Reshaping a nanobody against a cyanobacterial PIN domain nuclease

Our starting design was a 112-residue nanobody, modelled against a largely helical face of a PIN domain nuclease from Cyanobacteriota.

Target: MNGDVVQPHNCFVDSNVWLYAFNRRQDEAKHQIAKAIVAEPDLLVSTQVINEVCKNLLQKASFSEAQISKVVTAFYKRCRVTYLSKETLLQASALRTRYRLSFWDSLICAAAIHAGATILYSEDMQNGLNIENCLTVTNPFGQS

Starting nanobody: EVQLVESGGGLVQAGGSLRLSCVASGIDSGGIYMAWYRQPPGNERDWVATIRGDRTDYADSVKGRFTVSRDNAKNTLYLQMNSLEPEDTATYYCWDYWFDIWGQGTLVTVSS

Co-folded model of the target and the binder:
């Protein structure tokens, strides 16, 4: 896909990537990488990702509830937000069986697949893991 | 809480230059997606320039004269304005796209 006709990639972004983007002090190098990722339009997230981001901003960044409301509104305005459906939960169960994923890792992968993502940005899983020949898990911070 | 404060406005002669600053406080994000807008007296707020990740975009009326940049270590967004013209007279605002937060603005007056 390098410089030729590029098909759109649907990228699902896990909460830790968002958190690095919003908080430089946690890790400066990861902050820079995360900012480049989350600056792209139409990224995919789930309501669970939004909840985890908001919780952290309240607890560690001293956000007020008025500011949290703006963050929630921004996610729905800037991103494609998906919900955890029955089908997603059943798929997560199947993925735990087939890939021996943890409970939460399987749920993130299933949510990403259900949202139509081809790339899942996550710090906590094996870089390059391919799920169901349709989703590639990418650790954007794993290069050294 | 996240706040934006602009500074650097003032009176300048046509053809002159001015540098605006926008300092973000509350978190150390440095802004993911930020923009400069301006509101000429008696008019609506107009888009001037955007910085998103490493990309910048400019309104046609300022392209080649204005440069947006950022210093992440200082949580500061800059607007370098060169070759100023009387029609550049406005209150300049910085805006954070992600949090939908505006600064209170800084007045730039360009005299002929």
């Amino acid at each position: 896909m390098n410089g030729d006709v590029v098909q759109p990639h649907n990228c699902f972004v896990d909460s830790n990537v968002w958190l690095y983007a919003f908080n430089r002090r946690q890790d400066e190098a990861k902050h820079q990488i995360a900012k480049a990722i989350v600056a792209e339009p139409d990224l995919l997230v789930s309501t669970q990702v939004i909840n985890e981001v908001c919780k952290n901003l309240l607890q560690k960044a001293s956000f007020s509830e008025a500011q949290i409301s703006k963050v929630v509104t921004a996610f729905y305005k800037r991103c494609r937000v998906t919900y955890l459906s029955k089908e997603t939960l059943l798929q997560a169960s199947a993925l735990r069986t087939r890939y021996r994923l943890s409970f939460w890792d399987s749920l993130i992968c299933a949510a990403a697949i259900h949202a139509g993502a081809t790339i899942l940005y996550s710090e906590d899983m094996q870089n390059g893991l391919n799920i169901e020949n349709c989703l590639t898990v990418t650790n954007p911070f794993g290069q050294s | 809480e996240v706040q934006l404060v602009e500074s650097g406005g003032g009176l300048v002669q046509a053809g002159g230059s001015l540098r605006l600053s926008c300092v973000a406080s509350g978190i150390d994000s440095g802004g993911i997606y930020m923009a400069w807008y301006r509101q000429p007296p008696g008019n609506e707020r107009d888009w001037v320039a955007t910085i998103r990740g490493d990309r910048t975009d400019y309104a046609d009326s300022v392209k080649g004269r204005f440069t947006v940049s950022r210093d992440n270590a200082k949580n500061t967004l800059y607007l370098q304005m060169n070759s100023l013209e009387p029609e550049d007279t406005a209150t300049y605002y910085c805006w954070d796209y992600w949090f939908d937060i505006w600064g209170q603005g800084t007045l730039v007056t360009v005299s002929s």

Numbering runs sequentially along each chain, without an antibody scheme. Nothing here was measured; every structure and outcome is a prediction.

The nanobody's CDR1 ran past target F22, R24, R25 and K35, while CDR2 reached A39 and E40. In CDR3, Y97 met target R78, W98 nestled among W18, F22, A74, F75, R78 and C79, and F99 rested against F22, F63 and V71.

1. With G31A/F99H, the complex was predicted to be far less stable than the starting one. CDR1's G31 had hydrogen-bonded to target K35 through its backbone, and F99 had covered a greasy patch that may suit polar histidine poorly. The variant could not be placed reliably, so its new contacts were unknown.

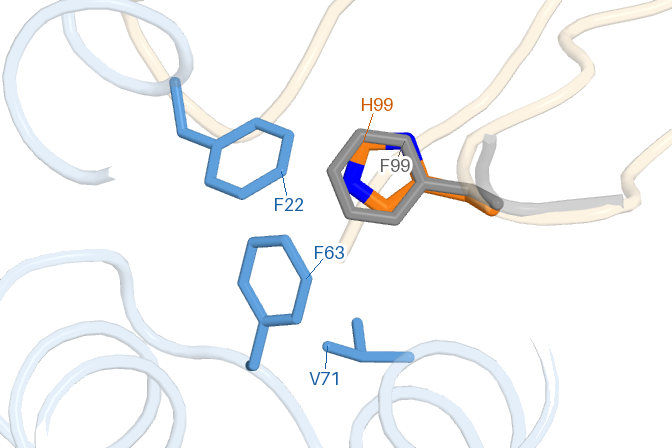
F99H, laid onto the earlier pose, near target F22, F63 and V71, with old side chains gray, new ones orange and target residues blue. Each close-up shows one of several predicted models, with close polar atoms joined by dashes; the text counts only contacts that most of the models share.

2. Let's talk about Y97R/D100I, which greatly hurt predicted binding. Y97 had leaned on and hydrogen-bonded to target R78, whereas D100 had only grazed target K70. No dependable pose emerged, but adding positive charge and removing negative charge beside these basic residues plausibly caused repulsion.

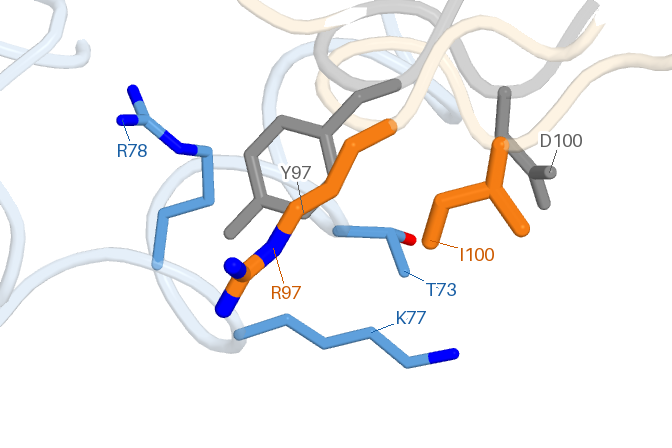
Y97R/D100I beside target T73, K77 and R78.

3. Next came D28E/G30T/Y97E/W98I, and predicted affinity fell sharply, leaving the binding geometry uncertain. In CDR1, D28 had formed a salt bridge with target R25, and G30 had brushed K35. CDR3 gave up two aromatic side chains, and isoleucine probably could not fill the space W98 had occupied.

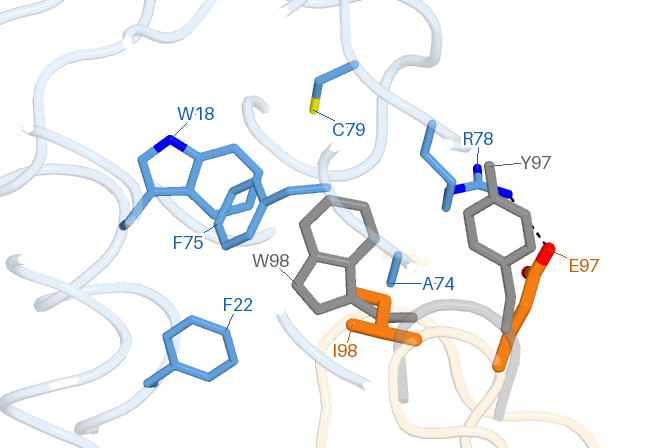
W98I/Y97E among target W18, F22, A74, F75, R78 and C79.

4. Next to the starting design, still the best so far, R52S/R55Y/Y97N/F99Y was predicted to bind far worse. It removed the arginines that had touched target A39 and paired with E40, shrank the side chain against R78, and added a hydroxyl at the greasy patch. Without a trustworthy pose, these effects could not be separated.

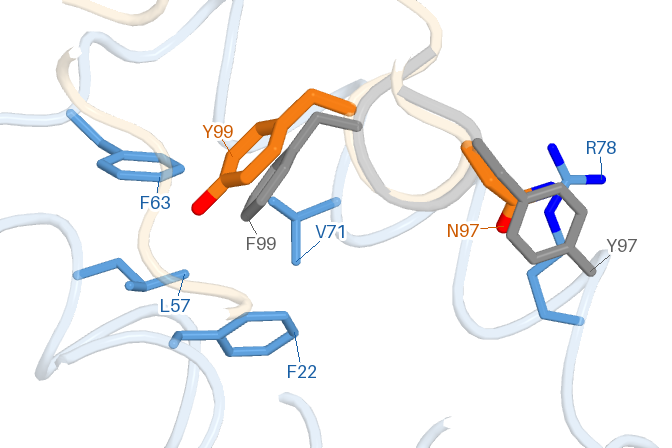
F99Y/Y97N, laid onto the earlier pose, with target F22, F63, V71 and R78.

5. The binder bearing I27L/Y97W was predicted to engage the target more tightly, and it became the best design so far. CDR1's L27 lay against target F63, as isoleucine had. W97 gave up tyrosine's side-chain hydrogen bond to R78, but kept the backbone bond and reached A39 and P41. The broader ring probably covered more surface, though either replacement could have contributed.

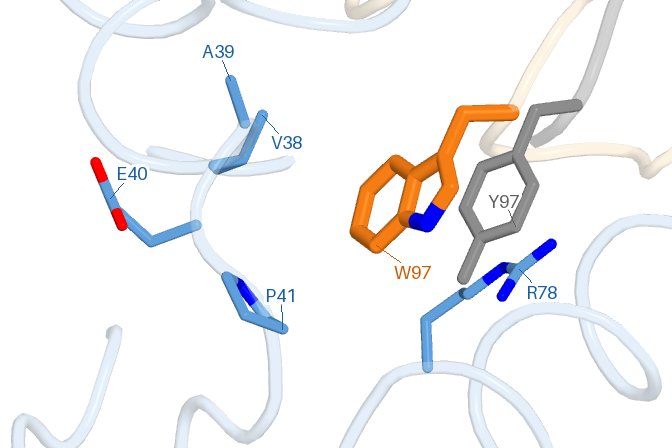
Y97W beside target V38, A39, P41 and R78.

6. Once that binder acquired G26E/D28M/Y33T/D100T, the modelled complex was much less stable. Position 26 lost its backbone bond to target Q67, M28 traded R24 and R25 for F22, and position 33 still skimmed A39. T100 hydrogen-bonded to K77 and R78, perhaps a poor substitute for the salt bridge D100 had by then formed with K77. W97 also slipped off P41.

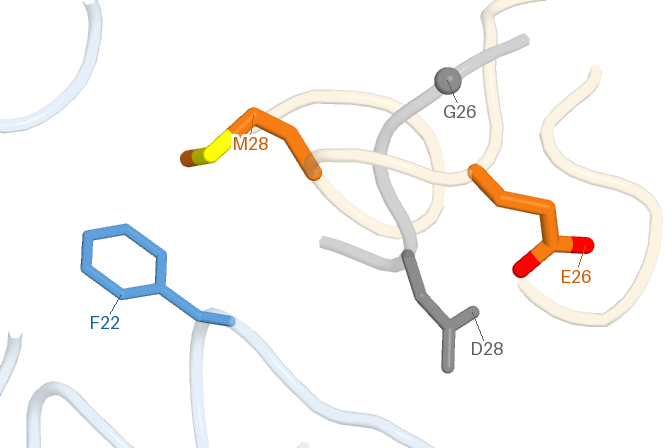
D28M/G26E near target F22, with the old binder laid onto the new pose.

7. Consider S29D/D100G, which badly weakened predicted binding and gave no credible pose. The backbone of CDR1's S29 had bonded to target H31. Glycine could not retain D100's salt bridge to K77 and may also have loosened CDR3.

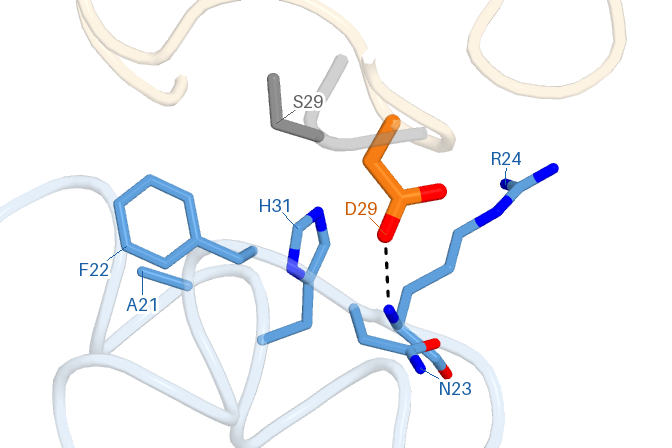
S29D near target A21, F22, R24 and H31.

8. With L27I/G31S/W97Y/F99L, predicted affinity dropped steeply. This undid both retained replacements, added a side chain at the glycine bonded to target K35, and removed the ring now lying against target K70 and V71. Lost aromatic surface was a possible cause, but the complex was too uncertain to tell.

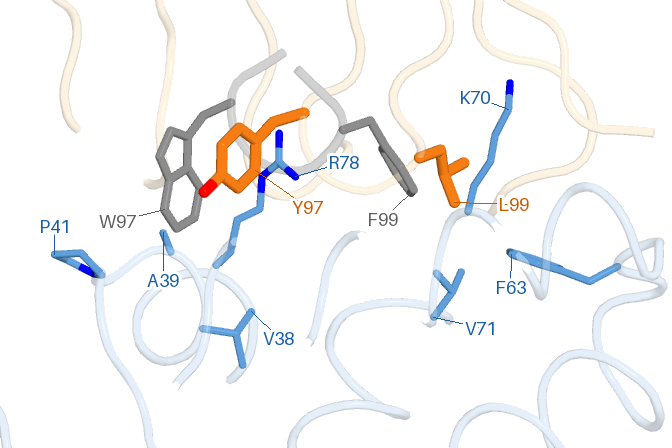
W97Y/F99L with target A39, P41, K70, V71 and R78.

9. Against the best design so far, S29F/G31S/W97R/F99L was expected to bind far worse, and its placement was unresolved. It enlarged the CDR1 residues bonded to target H31 and K35 and removed two CDR3 aromatics. Arginine at 97 may again have been repelled by target R78.

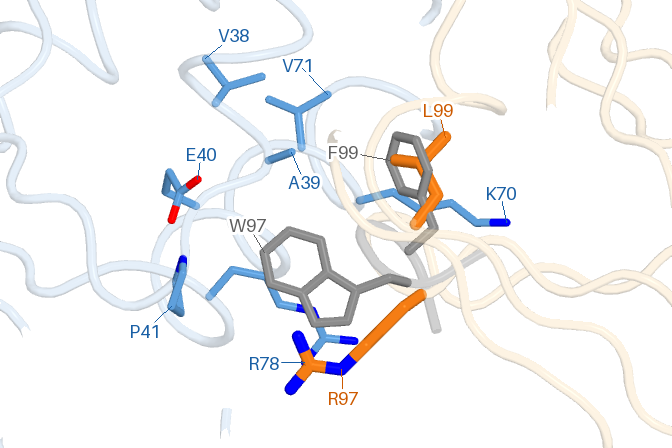
W97R/F99L with target A39, P41, K70, V71 and R78.

10. The binder bearing D28T/S29A/G31M/Y33A held the target more tightly in the prediction and became the best design so far. Yet T28 and A29 let go of target R24, R25 and H31, M31 lost the backbone bond to K35, and A33 still only skimmed A39. Elsewhere, L27 gained target K70, F99 exchanged K70 for F22, and D100 eased off K77 while keeping its salt bridge. Better seating of the hydrophobic residues may have outweighed the lost polar contacts.

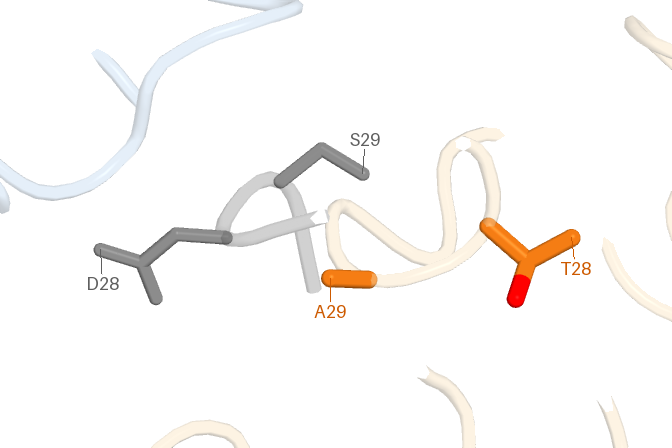
D28T/S29A, with the old binder laid onto the new pose and no target residue close enough to draw.

11. When this new binder took on G30S/A33V/W98D/F99I, the predicted complex was far less stable and had no well-defined arrangement. G30's backbone had been holding target K35, and A33 had been peripheral. Aspartate in W98's largely hydrophobic pocket was probably costly, and isoleucine removed F99's ring from F22, V71 and A74.

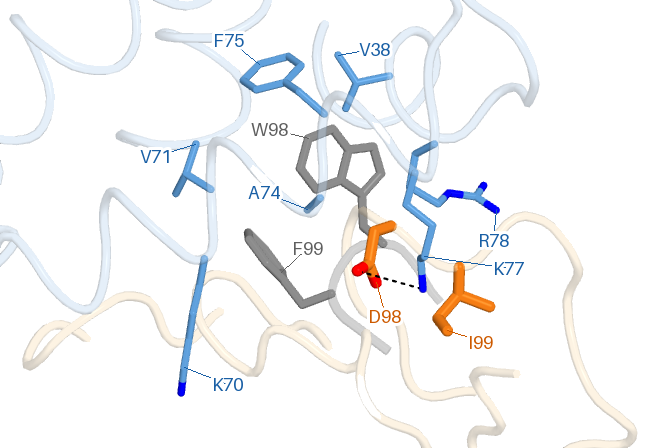
W98D/F99I near target V71, A74, F75 and R78.

12. Let's turn to L27I/W97R, which greatly harmed predicted binding. I27 kept target F63 and Q67 but exchanged K70 for V71. R97 retained the backbone bond to R78, yet lost tryptophan's snug fit against P41 and R78 and brought two positive charges together, a likely penalty.

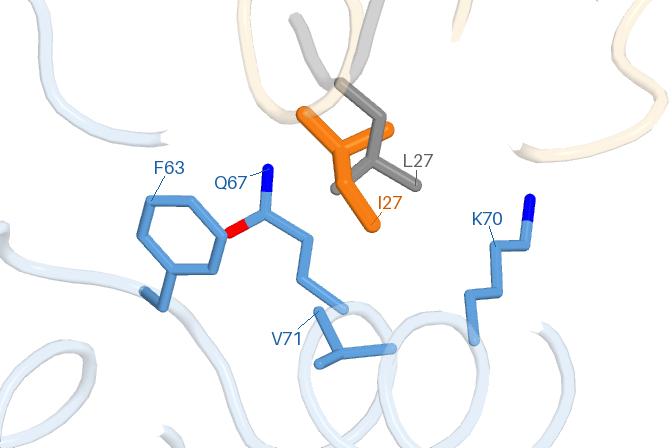
L27I beside target F63, Q67, K70 and V71.

13. For L27I/M31S, computed affinity was much lower. S31 brushed target K35 as methionine had, but I27 kept only F63. G30 lost its bond to K35, I32 left F22, and F99 left A74, suggesting that these CDR1 replacements unsettled the wider interface.

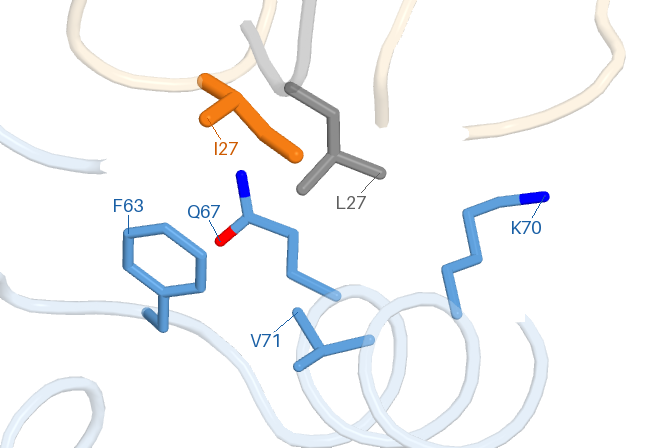
L27I with target F63, Q67, K70 and V71.

14. Compared with the best design so far, L27S/W98L was predicted to bind far worse, with no convincing pose. Small, polar serine seemed ill suited to covering target F63, Q67 and K70. Leucine kept position 98 hydrophobic but was probably too small to span the pocket.

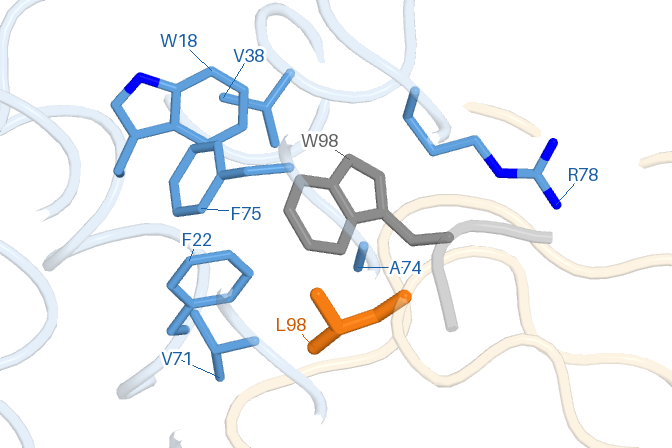
W98L, laid onto the earlier pose, among target W18, F22, A74, F75 and R78.

15. The binder bearing L27Y/G30L/M31Q/W98F was modelled as engaging the target much less tightly. Y27 kept leucine's partners, and Q31 took over the backbone bond to target K35. F98 retained W18, A74 and R78 but missed F22, F75 and C79. L30 now touched F22, possibly displacing I32 and F99, which both left it. New contacts from W97, F99 and D100 apparently did not compensate.

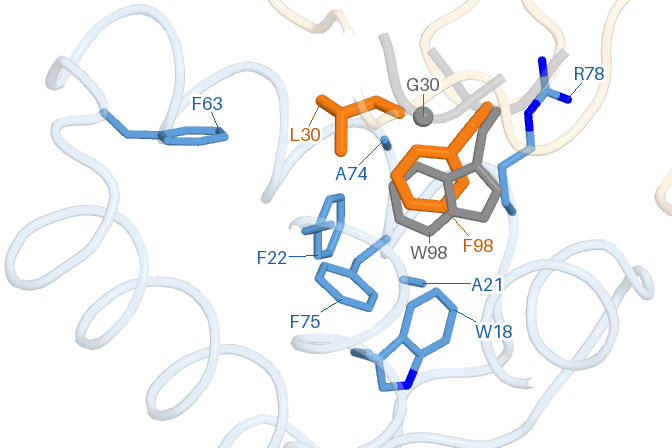
W98F/G30L among target W18, F22, A74, F75 and R78.

16. Given L27I/W97Y, the complex was predicted to be less stable. I27 lost target K70, and Y97 kept the backbone bond to R78 without tryptophan's close fit against P41 and R78. The setback was milder than in design 12, which differed only at 97, so tyrosine appeared to suit this site better than arginine.

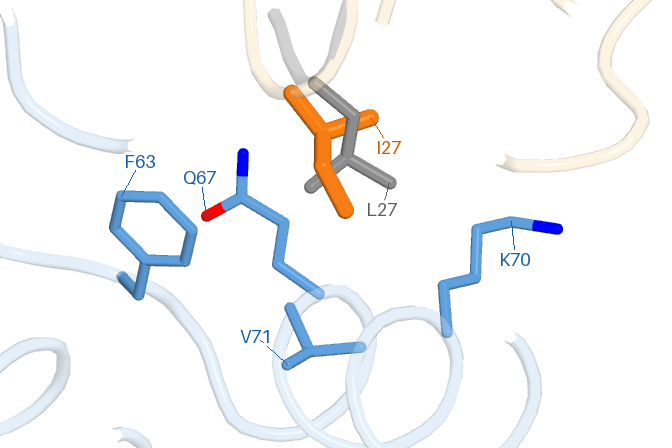
L27I near target F63, Q67, K70 and V71.

17. Take I32A/R52I/W98R/F99L, which severely reduced predicted binding and left the pose undetermined. Alanine shortened the CDR1 side chain against target F22, V38 and A39, and R52 had also touched A39. With a charge at the pocket and F99's ring gone, much of the hydrophobic fit was probably lost.

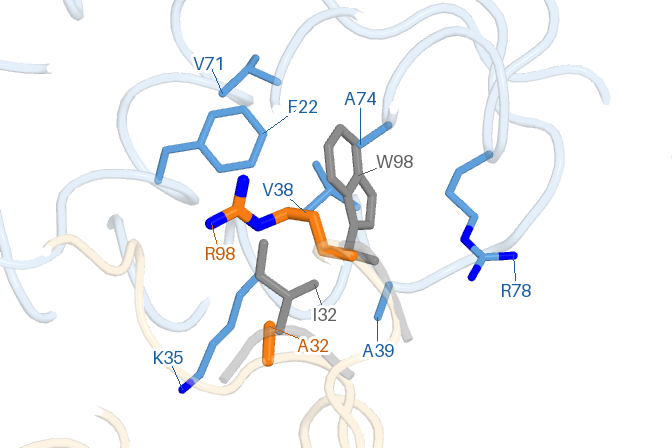
W98R/I32A, laid onto the earlier pose, with target F22, V38, A39, A74 and R78.

Design 10 was the best overall, carrying I27L/D28T/S29A/G31M/Y33A/Y97W. It was predicted to bind far better than the start, with moderate confidence in its interface.

Final nanobody: EVQLVESGGGLVQAGGSLRLSCVASGLTAGMIAMAWYRQPPGNERDWVATIRGDRTDYADSVKGRFTVSRDNAKNTLYLQMNSLEPEDTATYYCWDWWFDIWGQGTLVTVSS

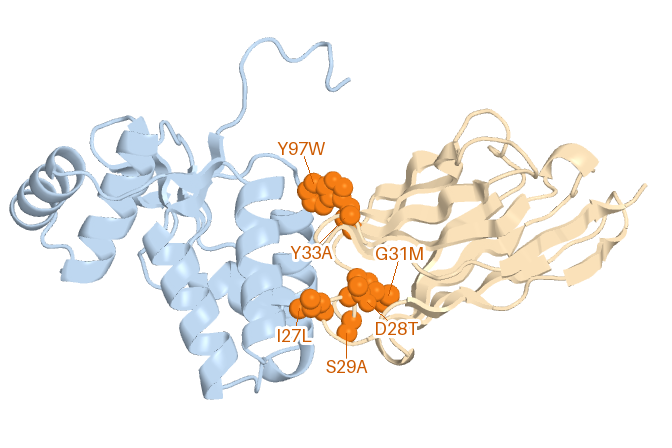
The final complex, with the target pale blue, the binder pale orange and side chains that differ from the start as orange spheres.

So what does this target want? The predictions favored an aromatic CDR3: W97 against target P41 and R78, W98 filling the pocket lined by W18, F22, A74 and F75, and F99 over F22, V71 and A74. In CDR1, they favored hydrophobic L27 against target F63, Q67 and K70, and I32 against F22, V38 and A39.

Around that core, the best model kept D100's salt bridge to target K77, G30's backbone bond to K35, and hydrogen bonds from framework N72 to target Q32 and K35. The original polar contacts of binder positions 28, 29 and 31 appeared dispensable.

The predictions argued against positive charge at binder position 97, anything smaller or charged at 98, and replacing F99 or D100. Because replacements always came in groups, these preferences remain inferences.